Interviewer: The site on this OmpA family protein sets a strand edge, with backbone groups available for hydrogen bonding, beside a helix, amid both greasy and charged side chains. How does an 80-residue minibinder satisfy that mixture?

The target is: MAKRIFESGSAAILPASVPELKKALLTLKNNVNMGMEIRGHTDDVGTEKYNLALSEARAKAVYDYLVSGGIEPSRLSYTGMGETQPIADNNTPEGRKQNRRTEFKVIAN

The starting binder is: MTIRLFNEDDTFKAAFENERSGSREVRREGPKGSESAKREFAREAARAIRSSPDPDDPDIIVSLDQLPVLQLILEELKKR

A model of the two together, with the target as the first chain:
């Protein structure tokens, strides 16, 4: 199953990712005391400044989607991490694909 | 304790990291998409959280495609 939320170099949410975003929305609705920090990540291709801005815009797009779906903004935050938090080897195509990701940190509130 | 949920190709994975000791245990539950493996993991994760120093404030990081597993964990935590 594709995990891709965005086109390359874009912060526009792909229509194919909407089913997974709806699952995120339902999880938040089912757990009203739960918040999430939405964290955007890139691989190391491009400048750090560019990747920081891209990751933040991507995290914001997910944030905006969830707020538009009815989640109170105070339950959510977004942070661009750029390329600073790799989970796999940026020297391989497979590793770079894993690093291009959006994560959700659960926040108790 | 930190719980990271992720998939690697056809393999479902979770990592538990104990903040106190710094150790990390990766639990491999089986092929991606196995509902029984996801439910078994959720029961084990809930058990680990209940045994942690701060069971009311677990530190959980999930990818988008693992949010259904997060929901299962939260459901297990509501049980006694």
């Amino acid at each position: 199953m594709a995990k891709r939320i965005f086109e390359s170099g874009s912060a526009a949410i792909l229509p194919a990712s909407v089913p997974e975003l709806k699952k995120a929305l339902l999880t938040l609705k089912n757990n009203v005391n739960m918040g999430m920090e939405i964290r955007g990540h890139t691989d190391d291709v491009g400048t750090e400044k560019y990747n920081l801005a891209l990751s933040e815009a991507r995290a914001k797009a997910v944030y905006d989607y969830l707020v538009s779906g009815g989640i109170e903004p105070s339950r959510l935050s977004y942070t661009g991490m750029g390329e600073t938090q790799p989970i796999a080897d940026n020297n391989t195509p497979e590793g770079r694909k894993q690093n291009r990701r959006t994560e959700f940190k659960v926040i108790a509130n | 304790m930190t719980i990271r949920l992720f998939n690697e190709d056809d393999t479902f994975k979770a990592a538990f990291e104990n903040e106190r000791s710094g150790s990390r245990e990766v639990r491999r539950e089986g092929p991606k998409g196995s509902e029984s493996a996801k439910r078994e993991f959720a029961r084990e994760a809930a058990r680990a959280i209940r045994s942690s120093p701060d069971p009311d404030d677990p530190d959980i990081i999930v990818s988008l495609d693992q949010l259904p597993v997060l929901q299962l964990i939260l459901e297990e935590l509501k049980k006694r």

Designer: It pairs a strand with that edge and lays its second helix alongside. Every structure and binding effect here is computed, not measured. Each variant is made from, and compared with, the incumbent, the best design so far.

Interviewer: Take R4->K with I60->V. Binder R4 forms a salt bridge with target E103, while I60 packs against target V106 and hydrogen-bonds to its backbone.

Designer: The pair is expected to hurt, and no reliable complex emerges. Shorter side chains may weaken both contacts, but the effects can't be separated.

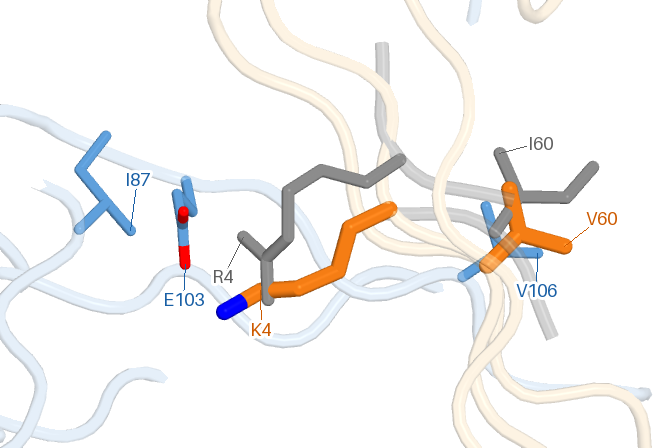
R4->K and I60->V near target I87, E103 and V106, with old side chains gray, new ones orange and target residues blue. Here and below, any dashes link polar atoms that lie close in one sampled model; the text goes by what most predictions agree on, which may be fewer bonds.

Interviewer: In the second helix, L67 rests against target A24 and F104. What about L67->A?

Designer: That is predicted to be deleterious. The binder's placement becomes uncertain, probably because a methyl group leaves hydrophobic space unfilled.

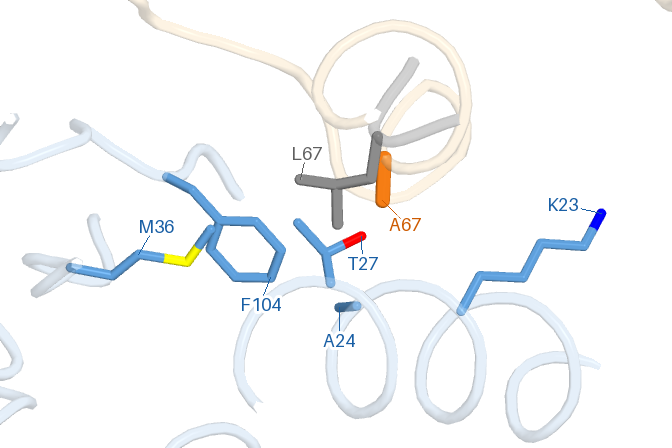
L67->A beside target A24, T27, M36 and F104.

Interviewer: And D57->W, at a loop position that grazes target A108?

Designer: It is predicted to be neutral, so the incumbent stays. Tryptophan packs against A108 and binder D59 against target K105, but binder V62 loses its packing with target F104. The changes may cancel.

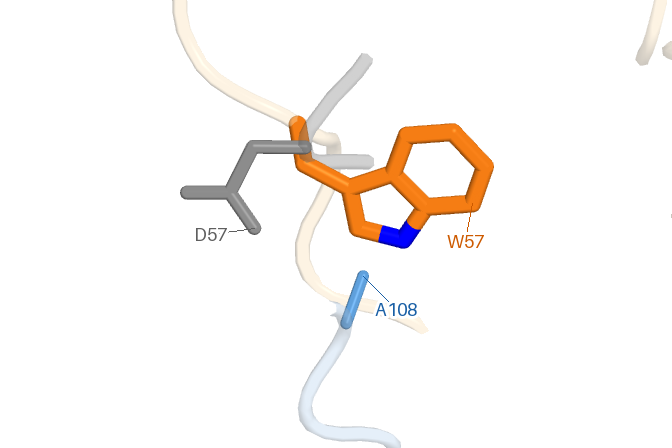
D57->W beside target A108.

Interviewer: V62, in the pairing strand, meets target F104 through both packing and a backbone hydrogen bond. What does V62->N do?

Designer: It is expected to hurt badly, leaving no dependable binding mode. Asparagine favors strands less than valine does, and its amide probably suits the aromatic neighbor poorly.

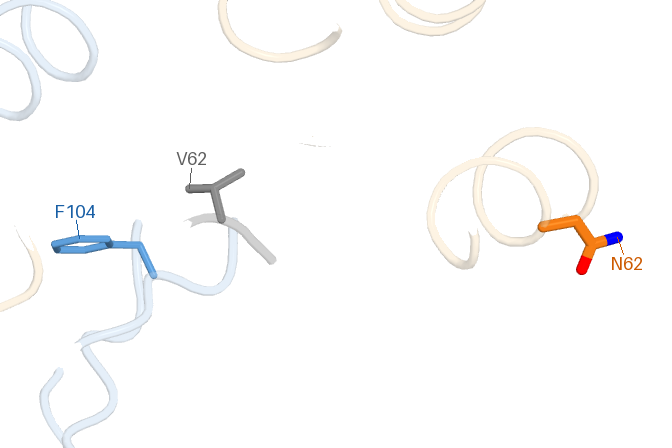
V62->N near target F104, laid onto the earlier design's pose.

Interviewer: Consider D59->S with L70->D. D59 makes a salt bridge to target K105, and L70 touches target V106.

Designer: Together they are predicted to be strongly deleterious, with no credible docking. A lost charge pair, a carboxylate facing nonpolar surface, or both could be responsible.

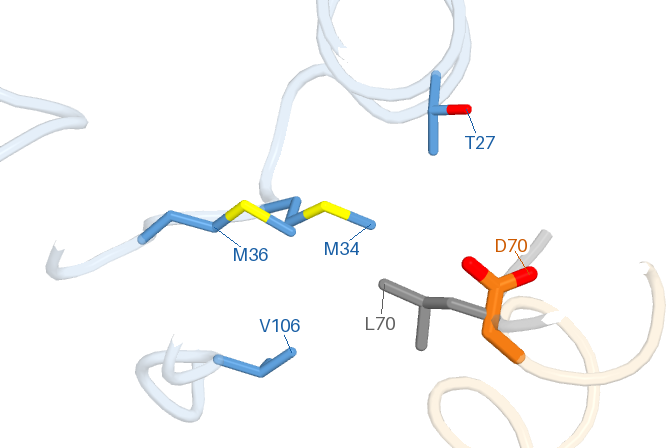
L70->D among target T27, M34, M36 and V106.

Interviewer: What if the leucine against target A24 and F104 is swapped by L67->Y?

Designer: Tyrosine is expected to hurt. The complex is unresolved, but the ring may fit poorly here, or its hydroxyl may be buried without a partner.

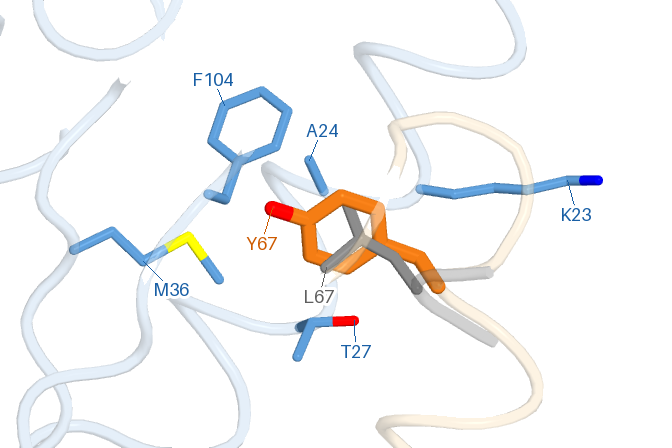
L67->Y beside target A24, T27, M36 and F104.

Interviewer: Binder L64 nestles among target I5, E20, L21 and F104. How does L64->R fare?

Designer: A large deleterious effect is predicted, and the binder finds no settled position. Despite nearby E20, this pocket seems too greasy for a charge.

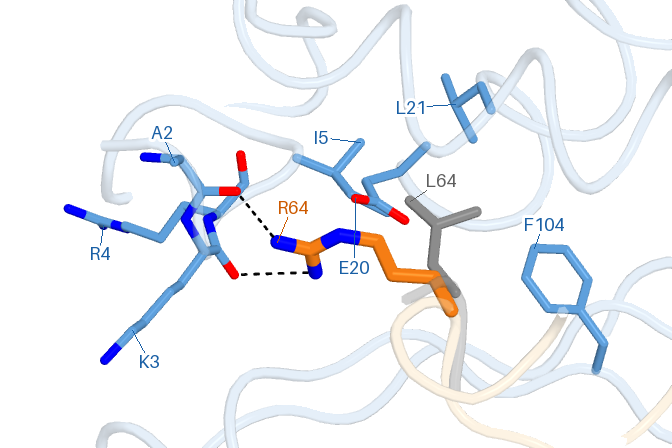
L64->R among target I5, E20, L21 and F104.

Interviewer: And I60->W, where isoleucine packs and pairs backbones with target V106?

Designer: That swap is expected to help, and it makes the new incumbent. Tryptophan keeps both interactions, although binder D59 loses its salt bridge and L70 its packing with V106. The broad ring may cover more surface, but the contacts alone don't explain the gain.

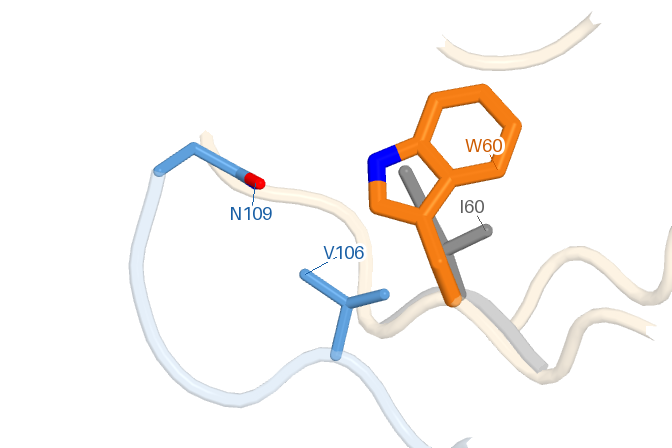
I60->W beside target V106 and N109.

Interviewer: V62 now holds only its backbone hydrogen bond to target F104. What about V62->I?

Designer: It is predicted to be deleterious. The bond survives, with no added packing. Perhaps extra bulk sits awkwardly on a side chain branched so near the backbone.

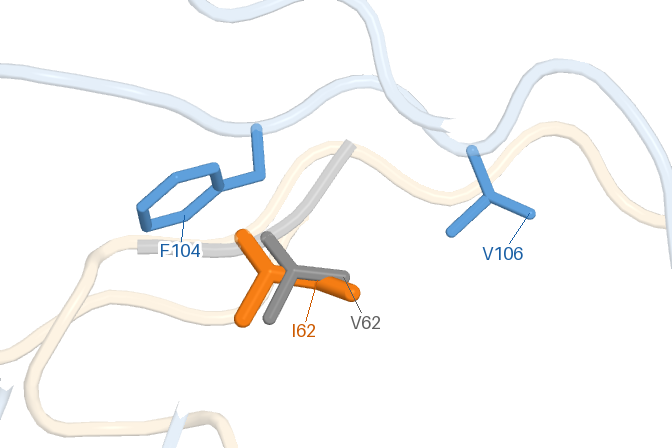
V62->I beside target F104 and V106.

Interviewer: Take D59->E with V62->L. D59 currently has no steady partner, and V62 has that same backbone bond.

Designer: This pair is predicted to be beneficial, and both swaps carry forward. E59 packs against target K105 and restores the salt bridge, while L62 keeps the bond and adds packing with F104. Binder L70 and L74 gain contact with target V106 and A108 respectively, though L67 leaves F104. Longer reach plausibly matters, but neither swap can be credited alone.

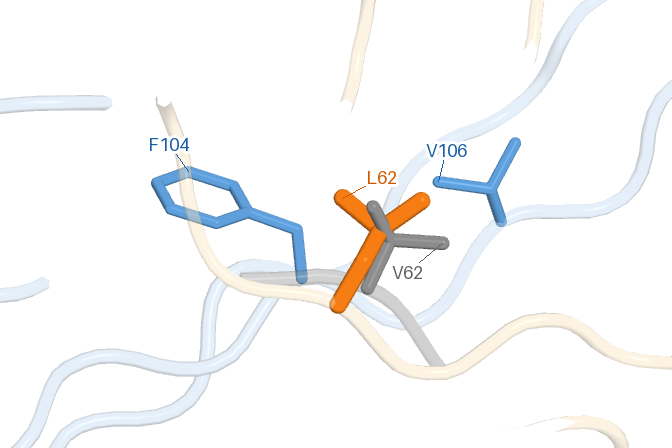
V62->L beside target F104 and V106.

Interviewer: W60 and L70 both lean on target V106, and W60 also bonds to its backbone. What happens with W60->M and L70->M?

Designer: They are expected to hurt considerably. No trustworthy arrangement appears. Methionine is hydrophobic but flexible, so shape may matter as well as greasiness.

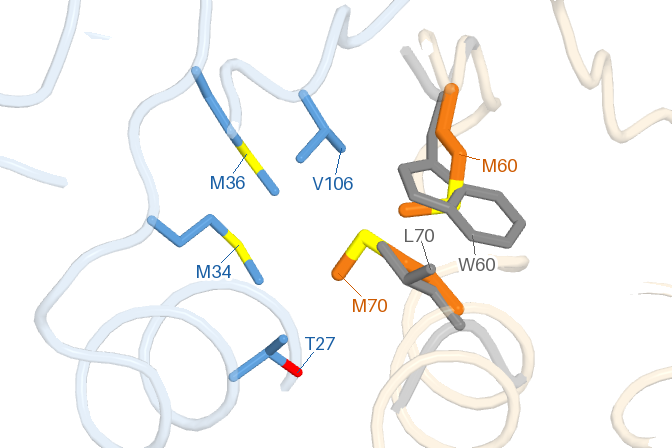
W60->M and L70->M near target T27, M34, M36 and V106.

Interviewer: And L67->T with L70->G? L67 now touches target A24 and M36, and L70 touches V106.

Designer: The variant is predicted to be severely deleterious, and its docking is unclear. Both swaps remove nonpolar bulk, and glycine could also loosen the helix.

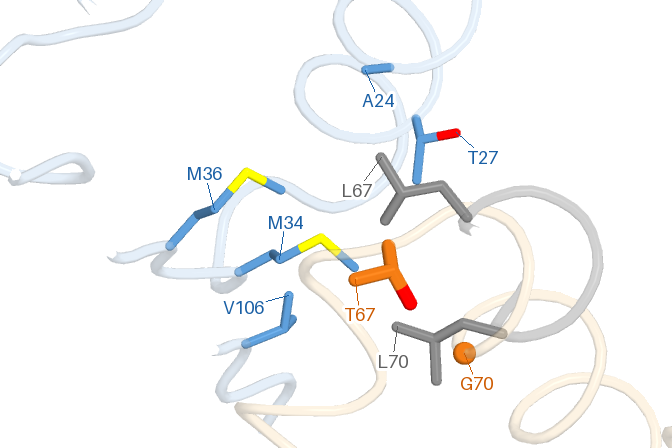
L67->T and L70->G near target A24, M36 and V106, laid onto the earlier design's pose.

Interviewer: What of L64->K, in the pocket lined by target I5, E20, L21 and F104?

Designer: Lysine is expected to hurt greatly, giving no convincing complex. As with arginine, burying a charge probably costs more than E20 can repay.

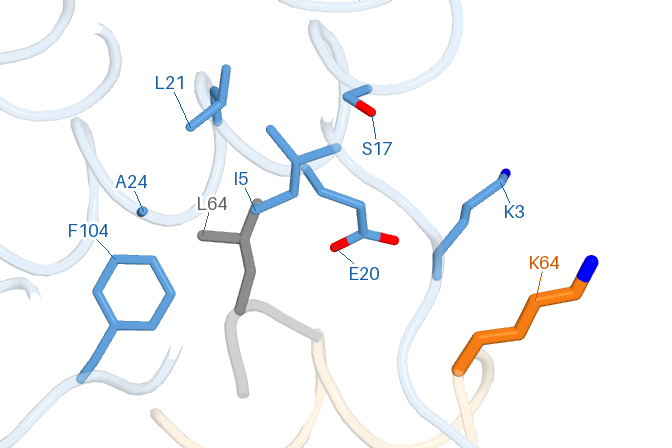
L64->K near target I5, E20, L21 and F104, laid onto the earlier design's pose.

Interviewer: Binder D56 sits in a loop without lasting target contact. What does D56->T do?

Designer: It is expected to help, and it joins the incumbent. Threonine has no steady partner either, and binder I61 stops packing against target E103, so the contacts don't account for this result.

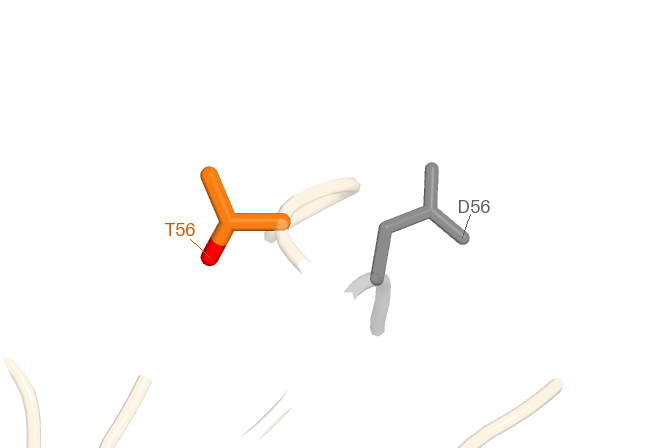
D56->T, with no target residue close enough to draw.

Interviewer: Consider A45->V, L67->F and K78->R. A45, in the first helix, has no stable target contact, L67 touches target A24 and M36, and K78 just brushes target N31.

Designer: The trio is predicted to be beneficial, and all are kept. F67 spans target A24, T27, M36, F104 and V106, R78 hydrogen-bonds to N31, and V45 stays out of contact. Binder L62 also reaches target V106, and P68 reaches K23. A ring without tyrosine's hydroxyl may fill the space between helix and strand well, though no variant isolates it, and tyrosine was judged in an earlier design.

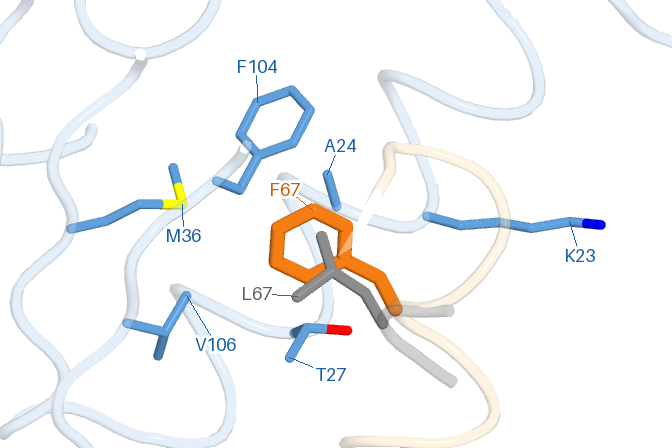
L67->F among target A24, T27, M36, F104 and V106.

Interviewer: What about W60->V, F67->D and Q71->Y? W60 packs and pairs with target V106, F67 occupies that space, and Q71 hydrogen-bonds to target N31.

Designer: These are expected to hurt severely, and the interface can't be placed reliably. Aspartate in hydrophobic surroundings is a natural suspect, but shrinking W60 or losing glutamine's amide may contribute.

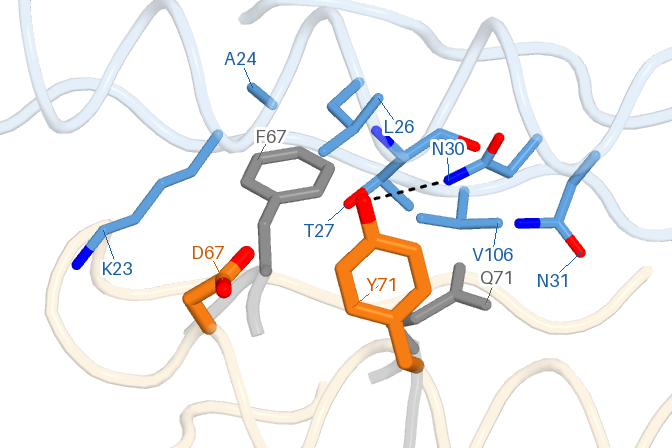
F67->D and Q71->Y near target A24, T27, N31 and V106.

Interviewer: With F67 and Q71 making those same contacts, how do F67->W and Q71->L compare?

Designer: The prediction is strongly deleterious, with no well-defined complex. Tryptophan may be too large here, and leucine's side chain cannot hydrogen-bond to N31. Either could matter.

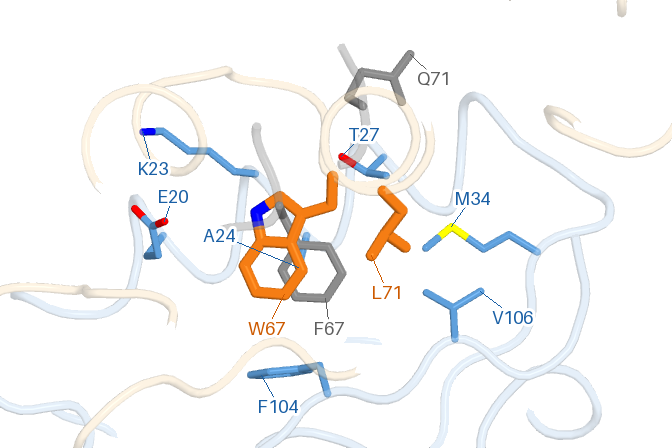
F67->W and Q71->L near target A24, T27, F104 and V106.

Interviewer: Which design is best overall?

Designer: The one carrying A45->V, D56->T, D59->E, I60->W, V62->L, L67->F and K78->R. It is predicted to bind far better than the start, with a confidently modelled interface.

Its sequence is: MTIRLFNEDDTFKAAFENERSGSREVRREGPKGSESAKREFAREVARAIRSSPDPTDPEWILSLDQFPVLQLILEELRKR

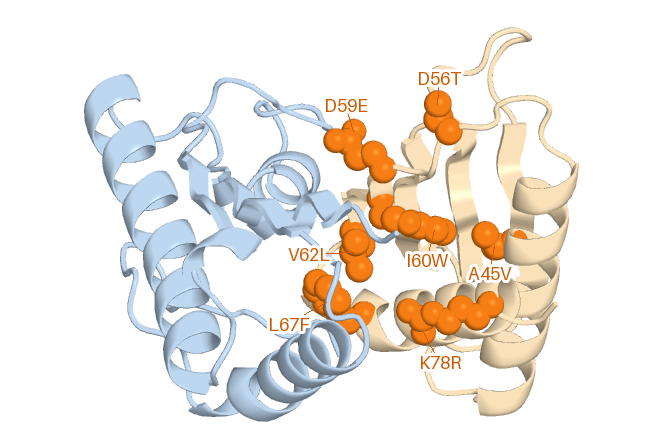
The whole final complex, with the target pale blue, the binder pale orange and side chains that differ from the start as orange spheres.

Interviewer: So what does this target want from a binder?

Designer: The predictions favor a strand that pairs with the backbone of target F104 and V106 and covers their side chains, with tryptophan at binder position 60 and leucine at 62. On the adjoining helix, they favor leucine at 64 and, in the best combination, phenylalanine at 67. L70 seems worth keeping, though it never changes alone and has no steady contact in the final model. Around that hydrophobic core sit polar partners: binder R4 for target E103, E59 for K105, and Q71 and R78 for N31.

They disfavor positive charge at 64, asparagine or isoleucine at 62, and alanine or tyrosine at 67. Combinations placing aspartate at 67 or 70, or tryptophan at 67, also fare poorly. The core appears to need nonpolar side chains of a fitting shape, with charges kept at the rim.